# Mutating a minibinder against the methyltransferase RsmG

The target is ribosomal RNA small subunit methyltransferase G (RsmG) from Eubacteriales. Its binding site combines a helix, a neighboring strand and nearby loops.

Target sequence: MPSEEIARLAEMAERKLGLFLSEEQIARFSVYADMLLEWNTRVNLTRITAPEDMVVKHFLDSLVLAGYELGGTFCDVGTGAGFPGIPLKIAIPDLKMTLVDSAAKKVVFLRAVCAKLSLKGAECLQMRVEDLGHLGGARAGFDSAAARGVAVLPVVLEYVLPLLKRGGLFFALKGTRAAEEIAMSGRALGLLGGEIEEVRDFGLGPQAEHRALILVRKVKETPAGYPRRAGIPGKKPLL

Starting binder: MKFDFEFANEMMKRLVKVYKKRRKRSGNEEELLEYFRRILRTVFRRASDEEFEEFFEEFKELIKED

A model of the two together, with the target as the first chain:
Amino acid sequence: MPSEEIARLAEMAERKLGLFLSEEQIARFSVYADMLLEWNTRVNLTRITAPEDMVVKHFLDSLVLAGYELGGTFCDVGTGAGFPGIPLKIAIPDLKMTLVDSAAKKVVFLRAVCAKLSLKGAECLQMRVEDLGHLGGARAGFDSAAARGVAVLPVVLEYVLPLLKRGGLFFALKGTRAAEEIAMSGRALGLLGGEIEEVRDFGLGPQAEHRALILVRKVKETPAGYPRRAGIPGKKPLL
Amino acid sequence: MKFDFEFANEMMKRLVKVYKKRRKRSGNEEELLEYFRRILRTVFRRASDEEFEEFFEEFKELIKED
């Protein structure tokens, strides 16, 4: 990762997000970026490999969430290569981070990153998120959660709402189809105990590029039958 | 302080198109409109109640257009 692009991350984080990154945090982002590029030759982690695009579309996009009160415990659902979870953990060292993905190769990568960066209080779980939603200690156990690029909103609501404490907050990072996904979600929200609290543009990249952040509050308990058996939410969304 | 509603208006325009598609399949248009009103309130959360009502009246006019 070129040093000027990591310096650009620090500059943009401060200017766009009001987020000050220490020299140690900046160094951790540099190592993480190098590991992403290295491992991506063997594991399909990301299509975005240009340094400038990685800074904006992966790191800065993820760091938008640092402007919110995340509480003490955070679950990154279907984390993939660690977005948004790893950037958030670097920026907020005291946040207890749980990174969940079902893909073995991605979990191996995530564990390597956490070890290399000495991320204390980060946990990497290889599981189907539907199973995690029924596991004691995890069900209704998180203050906040996020998902990026996992599934359409009604499906990801079934993955995430069971994991949240009542009053917890889900951050859904969406692209240009956010309006369509919101419109599909009324039944899922009602059944799962969530309400959309905010929809905002966080467009940090090129002027023509917009991303939508959807905040969903868990306002009542999720019935015990959700999440349904692994695979069913994706195959038969709550529409 | 003035708030920029550019994003919210873009979302509203997309929601108009989505509403028109959904009402063709909806058995209860009153319920559908109320759901979209709630979505729009969150999209325009920084608007005053008076400003929001103006935006929602615009939404209702736009869904009448072909």
């Amino acid at each position: 990762m070129p040093s000027e692009e990591i310096a650009r991350l620090a500059e943009m984080a401060e200017r766009k997000l009001g987020l000050f990154l220490s020299e140690e945090q900046i160094a951790r982002f540099s190592v993480y970026a190098d590991m992403l590029l290295e491992w991506n030759t063997r594991v399909n982690l990301t299509r975005i490999t240009a340094p400038e695009d990685m800074v904006v579309k992966h790191f800065l996009d993820s760091l938008v969430l640092a402007g919110y009160e995340l509480g003490g415990t955070f679950c990154d659902v279907g984390t993939g290569a660690g977005f948004p979870g790893i950037p958030l953990k670097i920026a907020i060292p005291d946040l207890k981070m749980t990174l969940v993905d079902s893909a073995a190769k991605k979990v191996v990568f995530l564990r390597a990153v956490c070890a290399k960066l000495s991320l204390k209080g980060a946990e990497c779980l290889q599981m189907r998120v539907e199973d995690l939603g029924h596991l004691g200690g995890a069900r209704a156990g998180f203050d906040s959660a996020a998902a990026r690029g996992v599934a359409v909103l009604p499906v990801v609501l079934e993955y995430v709402l069971p994991l949240l404490k009542r009053g917890g907050l889900f951050f859904a990072l969406k692209g240009t189809r956010a309006a369509e996904e919101i419109a599909m979600s009324g039944r899922a929200l009602g059944l799962l105990g969530g309400e959309i609290e905010e929809v905002r543009d966080f467009g940090l990249g090129p002027q023509a590029e917009h991303r939508a952040l959807i905040l969903v509050r868990k306002v009542k308990e999720t019935p015990a039958g959700y999440p349904r058996r692994a695979g069913i939410p994706g195959k038969k969304p709550l529409l | 302080m003035k708030f920029d509603f550019e994003f919210a208006n873009e979302m509203m325009k997309r929601l108009v198109k989505v509403y028109k598609k959904r009402r063709k399949r909806s058995g209860n248009e009153e319920e559908l409109l109320e759901y979209f009103r709630r979505i729009l309130r969150t999209v325009f959360r920084r608007a005053s109640d008076e400003e929001f009502e103006e935006f929602f009246e615009e939404f209702k006019e736009l869904i009448k257009e072909d």

The helical part of the site runs from Ala178 to Leu189, and the strand from Ile196 to Asp201. The binder has 66 residues, so higher numbers always belong to the target. All structures and mutation effects here are computed, not measured.

Each mutant is made from the current lead and compared with it, beginning with the starting binder.

## Phe7Leu

Which way does Phe7Leu shift affinity?

Prediction: Sharply downward.

Phe7, in the binder's first helix, rests against target Val199, Arg200 and Asp201. The leucine mutant cannot be placed reliably on the target, suggesting that this stretch of strand needs the broad aromatic ring.

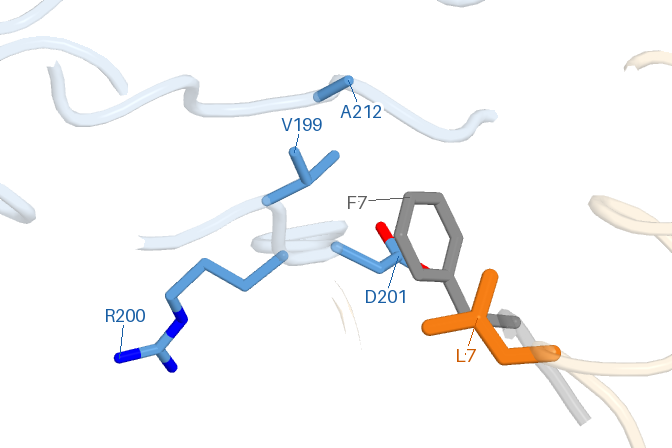
Phe7Leu overlaid on the lead's pose near Val199, Arg200 and Asp201, with the old side chain gray, the new one orange and target residues blue. Dashes in these pictures mark polar contacts in a single prediction; the description keeps to bonds found in a majority of the models.

## Arg45Lys

Is the binder improved by Arg45Lys?

Prediction: It appears so.

In the loop after the second helix, lysine keeps arginine's packing and salt bridge with target Glu198. Elsewhere, Arg22 gains contact with Ala183, Tyr35 with Leu189, and Thr42 with Glu198. The slimmer side chain may let the binder settle closer. This mutant becomes the current lead.

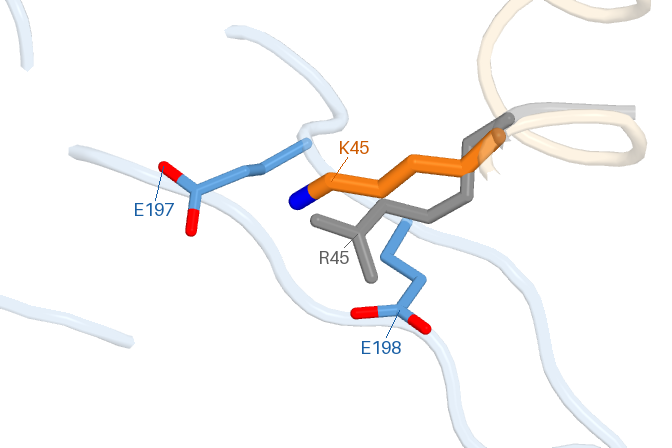
Arg45Lys beside target Glu197 and Glu198.

## Thr42Ala

Up, down or flat: how does Thr42Ala affect binding?

Prediction: Up, by a lot.

Thr42, in the second helix, lies against target Ile196, Glu197 and Glu198. Alanine gives up Glu197 but gains a backbone-to-backbone hydrogen bond with Val199, probably because a small side chain lets the main chains approach. The gain comes even though Lys45 loses its salt bridge. The current lead now carries Arg45Lys/Thr42Ala.

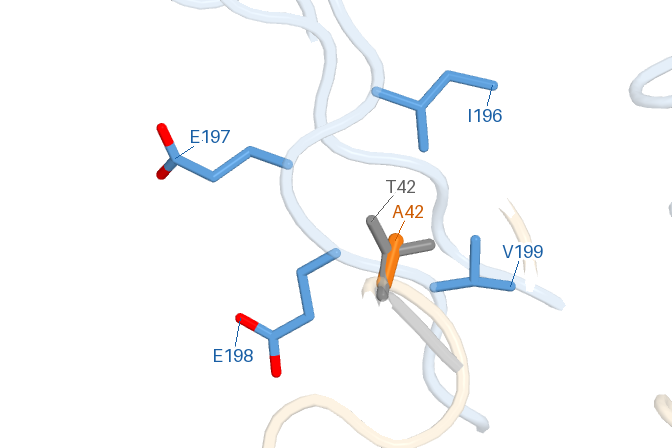
Thr42Ala against target Ile196 through Val199.

## Tyr35Phe

If the current lead acquires Tyr35Phe, where does binding move?

Prediction: Downward, most likely.

Tyr35, in the second helix, hydrogen-bonds to the backbone of target Ile182 and Gly186 and touches Ala183, Gly186 and Leu189. Phenylalanine, lacking the hydroxyl, loses those bonds and the Leu189 contact. A new salt bridge from Arg46 to Glu198 apparently cannot compensate.

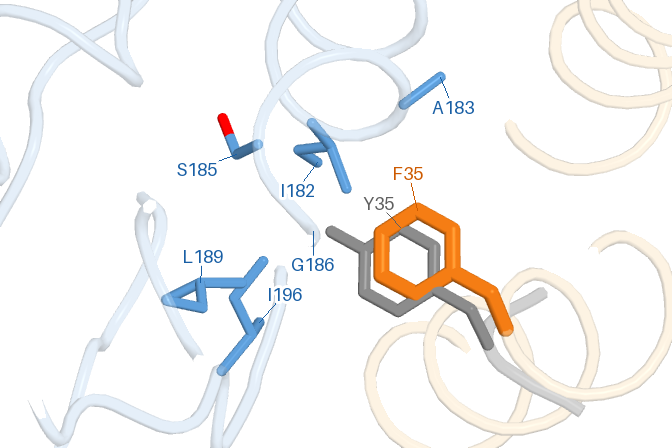
Tyr35Phe near target Ile182, Ala183, Gly186 and Leu189.

## Val18Leu

Does Val18Leu strengthen the binder's hold?

Prediction: No, it stays roughly where it was.

Val18, in the first helix, covers target Glu180 and Ala183. Leucine also reaches Ala179, and Arg14 pairs with Glu180, but Leu15 loses Ala179. The extra bulk seems only to redistribute contacts.

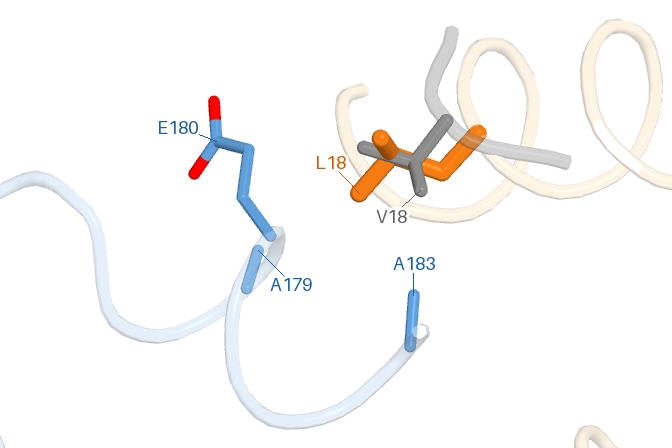
Val18Leu beside target Ala179, Glu180 and Ala183.

## Arg22Gln

On a budget that covers only better binders, does Arg22Gln qualify?

Prediction: It doesn't; binding is flat.

Glutamine preserves what arginine does from the first helix, touching target Ala183 and hydrogen-bonding to its backbone. The positive charge looks dispensable.

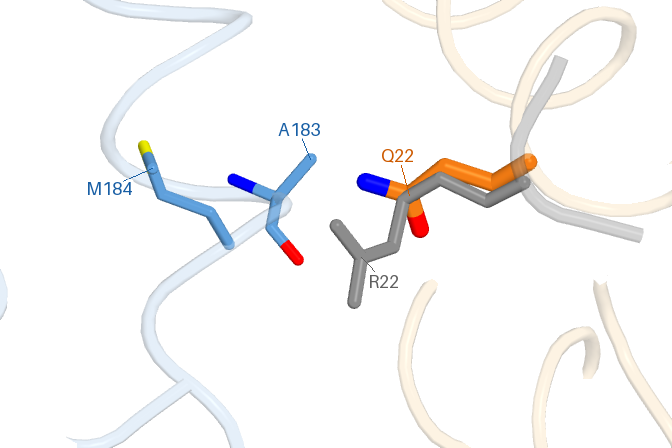
Arg22Gln near target Ala183 and Met184.

## Asp4Asn

In which direction does Asp4Asn push affinity?

Prediction: Neither; it is likely unchanged.

Asp4, in the opening loop, has no lasting target contact. Neutral asparagine touches and hydrogen-bonds to target Asp201, while Arg46 pairs with Glu198 and Arg14 leaves Ala179. A bond at this edge may be worth little more than one to water.

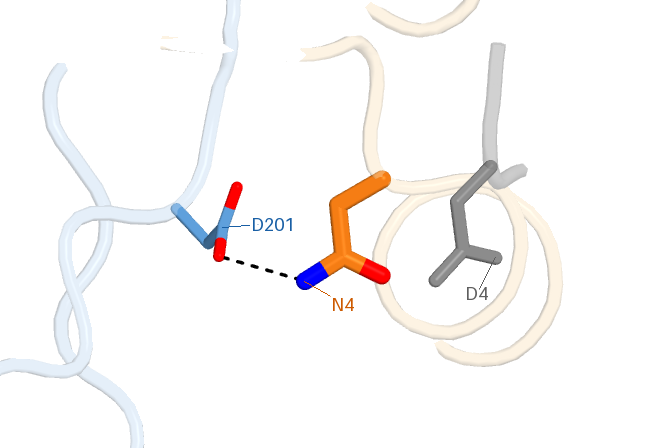
Asp4Asn near target Asp201, with the lead overlaid on the mutant's pose.

## Met1Leu

Does Met1Leu make a better binder?

Prediction: Apparently not; little changes.

Neither side chain engages the target from the start of the chain. Arg14 loses its contact with target Ala179, at no evident cost.

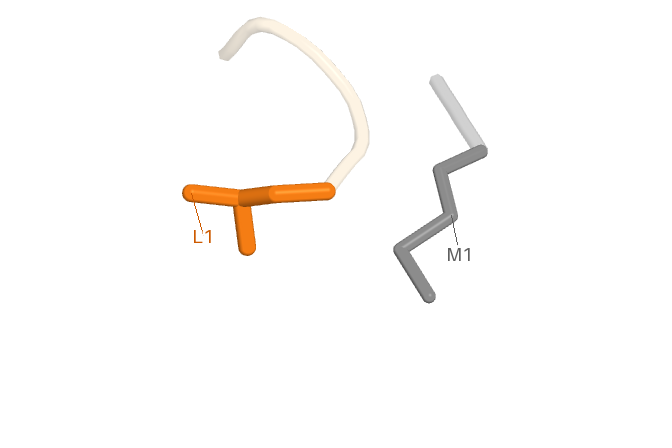
Met1Leu, with the lead overlaid on the mutant's pose and no target residue close enough to draw.

## Leu15Val

Is binding up, down or flat with Leu15Val?

Prediction: Far down.

Leu15 reaches from the first helix to target Ala179. With valine, no dependable binding pose emerges. The shorter side chain may leave a gap, and its branching next to the backbone suits helices less well.

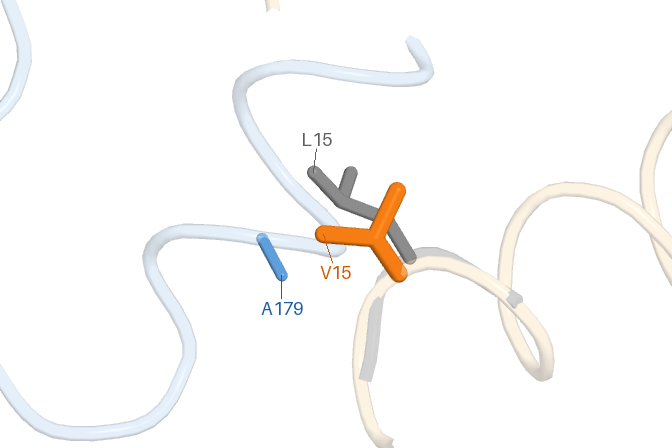
Leu15Val overlaid on the lead's pose beside target Ala179.

## Leu15Phe

Suppose the current lead takes on Leu15Phe: what happens to binding?

Prediction: It most likely falls steeply.

Phenylalanine keeps target Ala179 and adds Ile182. However, Val18 shifts from Ala183 toward Ala179, and Arg14 loses Ala179. The ring may crowd its neighbors. Together with the valine result, this suggests a space shaped for leucine.

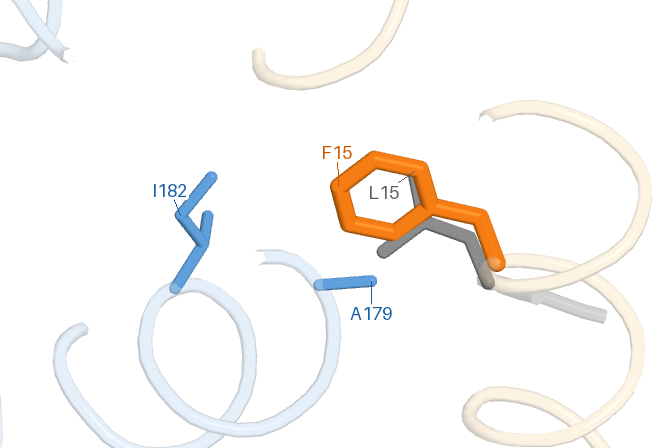
Leu15Phe beside target Ala179 and Ile182.

## Arg22Val

Does Arg22Val tighten the grip on the target?

Prediction: No, it stays about the same.

Valine gives up both the packing and the backbone hydrogen bond with target Ala183. Since glutamine keeps them and fares no differently, position 22 seems to contribute little.

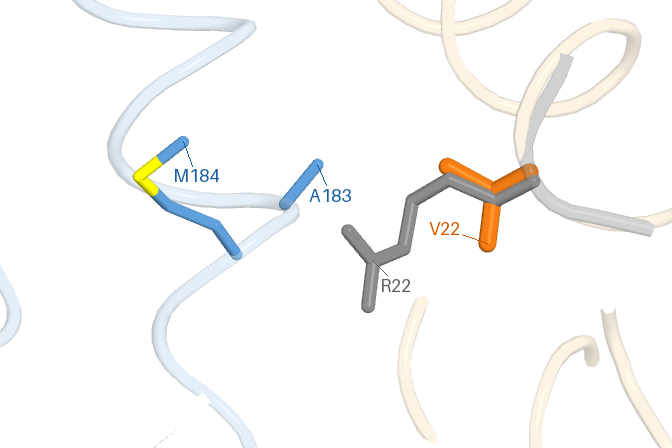
Arg22Val near target Ala183 and Met184.

## Lys17Glu

If only gains in binding count, does Lys17Glu make the cut?

Prediction: It doesn't; binding holds level.

This first-helix position makes no consistent target contact with either charge. Nearby Arg14 forms a salt bridge with target Glu180, without apparent benefit.

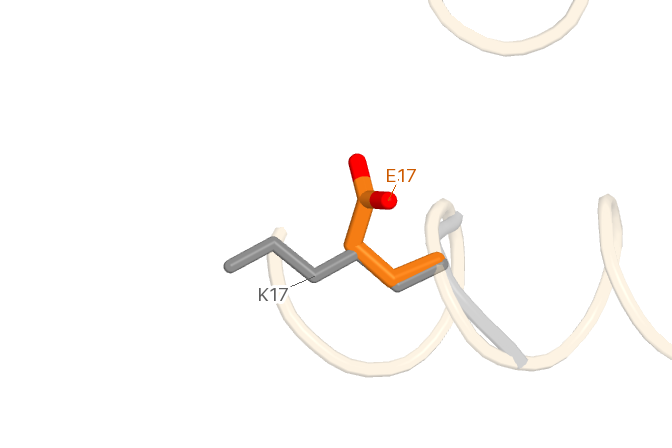
Lys17Glu, with no target residue close enough to draw.

## Tyr35Arg

Which way does affinity go with Tyr35Arg?

Prediction: Downward; it likely drops.

Arginine can donate hydrogen bonds, yet it keeps none of tyrosine's contacts with the target helix, and Phe36 loses Ala183. Arg46 picks up Glu198 and Arg200, but a flexible, charged side chain seems a poor replacement for the ring and its hydroxyl.

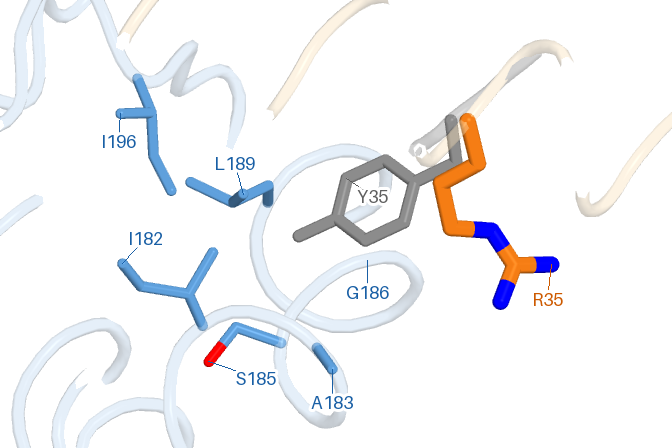
Tyr35Arg near target Ile182, Ala183, Gly186 and Leu189.

## Lys45His

Is Lys45His an improvement?

Prediction: It appears not; binding is similar.

Histidine keeps lysine's contact with target Glu198 and adds Arg200. Meanwhile, Arg14 leaves Ala179 and Arg22 loses its hydrogen bond. With Lys45 no longer forming a salt bridge in the current lead, a mostly neutral residue may serve equally well.

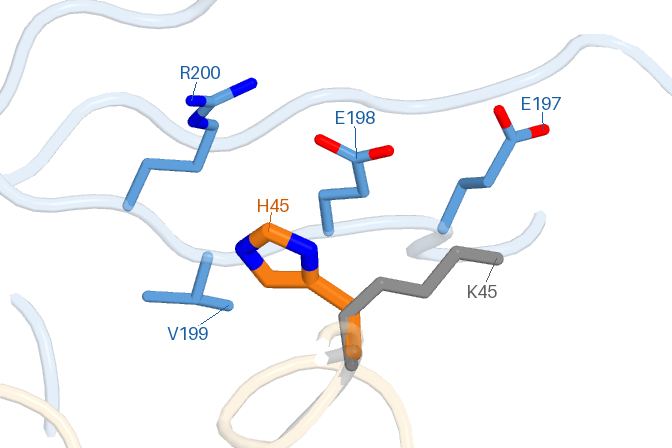
Lys45His along target Glu197 through Arg200.

## Tyr35Thr

Does Tyr35Thr send binding up, down or nowhere?

Prediction: Down.

Threonine has a hydroxyl but is probably too short to deliver it, and tyrosine's contacts with the target helix disappear. Arg22 also stops packing against Ala183, while Arg46 again meets Glu198 and Arg200. Tyrosine's advantage seems to be a hydroxyl held at the end of a rigid ring.

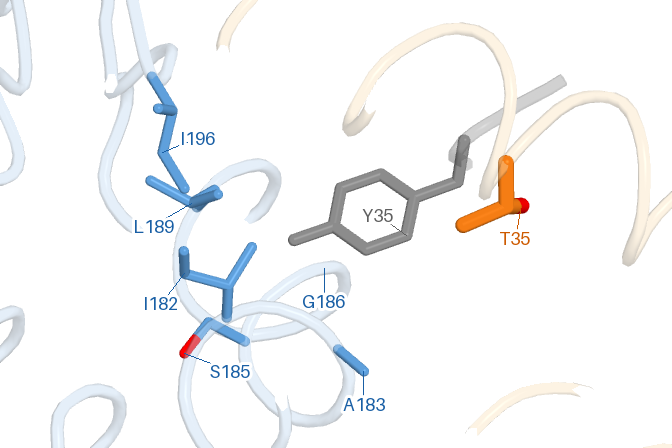
Tyr35Thr near target Ile182, Ala183, Gly186 and Leu189.

## Ala42Val

Where would binding move if the current lead gained Ala42Val?

Prediction: Strongly downward, most likely.

Valine still touches target Ile196 and Glu198, but the backbone hydrogen bond to Val199 disappears. Lys45 loses Glu198, Arg14 loses Ala179, and Arg22 loses its hydrogen bond. Valine is branched like the original threonine, and both probably prop the binder away from the strand.

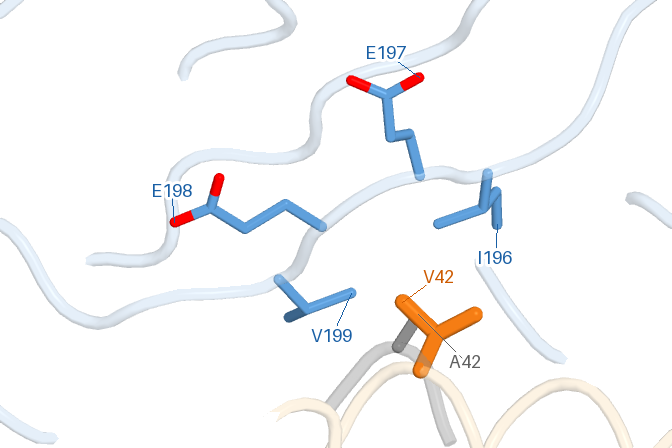
Ala42Val against target Ile196 through Val199.

## Arg14Gly

Does Arg14Gly reinforce binding?

Prediction: No, binding gets much weaker.

Arg14 hydrogen-bonds to the backbone of target Thr176 and leans on Ala179. The glycine mutant finds no convincing pose. Other mutants shed the Ala179 contact harmlessly, so the likelier causes are the missing hydrogen bond or glycine's tendency to destabilize a helix.

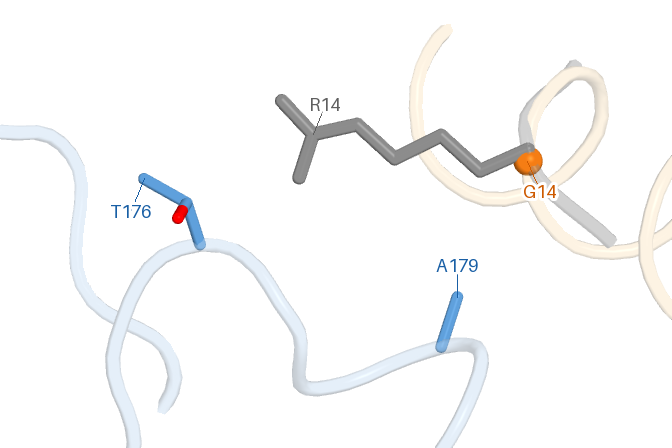
Arg14Gly overlaid on the lead's pose near target Thr176 and Ala179.

## The best design

The best design carries Arg45Lys/Thr42Ala. It is predicted to bind far better than the starting binder, with a confidently modelled interface.

Final binder: MKFDFEFANEMMKRLVKVYKKRRKRSGNEEELLEYFRRILRAVFKRASDEEFEEFFEEFKELIKED

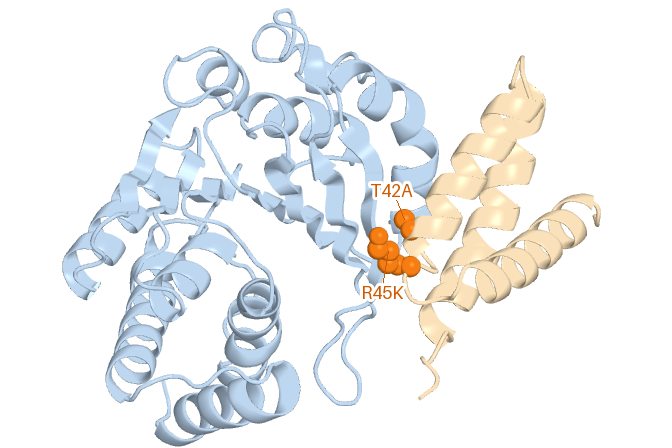
The final complex, with the target pale blue, the binder pale orange, and the Arg45Lys and Thr42Ala side chains as orange spheres.

## What this target wants

Along the target strand, the predictions favor an aromatic ring at binder position 7 and a small residue at 42, where alanine permits a backbone hydrogen bond to Val199. At 45, lysine is preferred to arginine, and histidine does about as well as lysine.

Along the target helix, they favor leucine at 15 against Ala179, tyrosine at 35 bonding to the backbone, and arginine at 14 reaching toward Thr176. Binder residues Met11, Phe36, Ile39 and Val43 add hydrophobic contacts, though none is varied here.

The changes to avoid, by these predictions, are leucine at 7, glycine at 14, resizing Leu15, replacing Tyr35 and branching at 42. Positions 1, 4, 17, 18 and 22 tolerate the substitutions tried. Overall, close fit and well-placed hydrogen bonds to the target's backbone appear to matter more than extra salt bridges.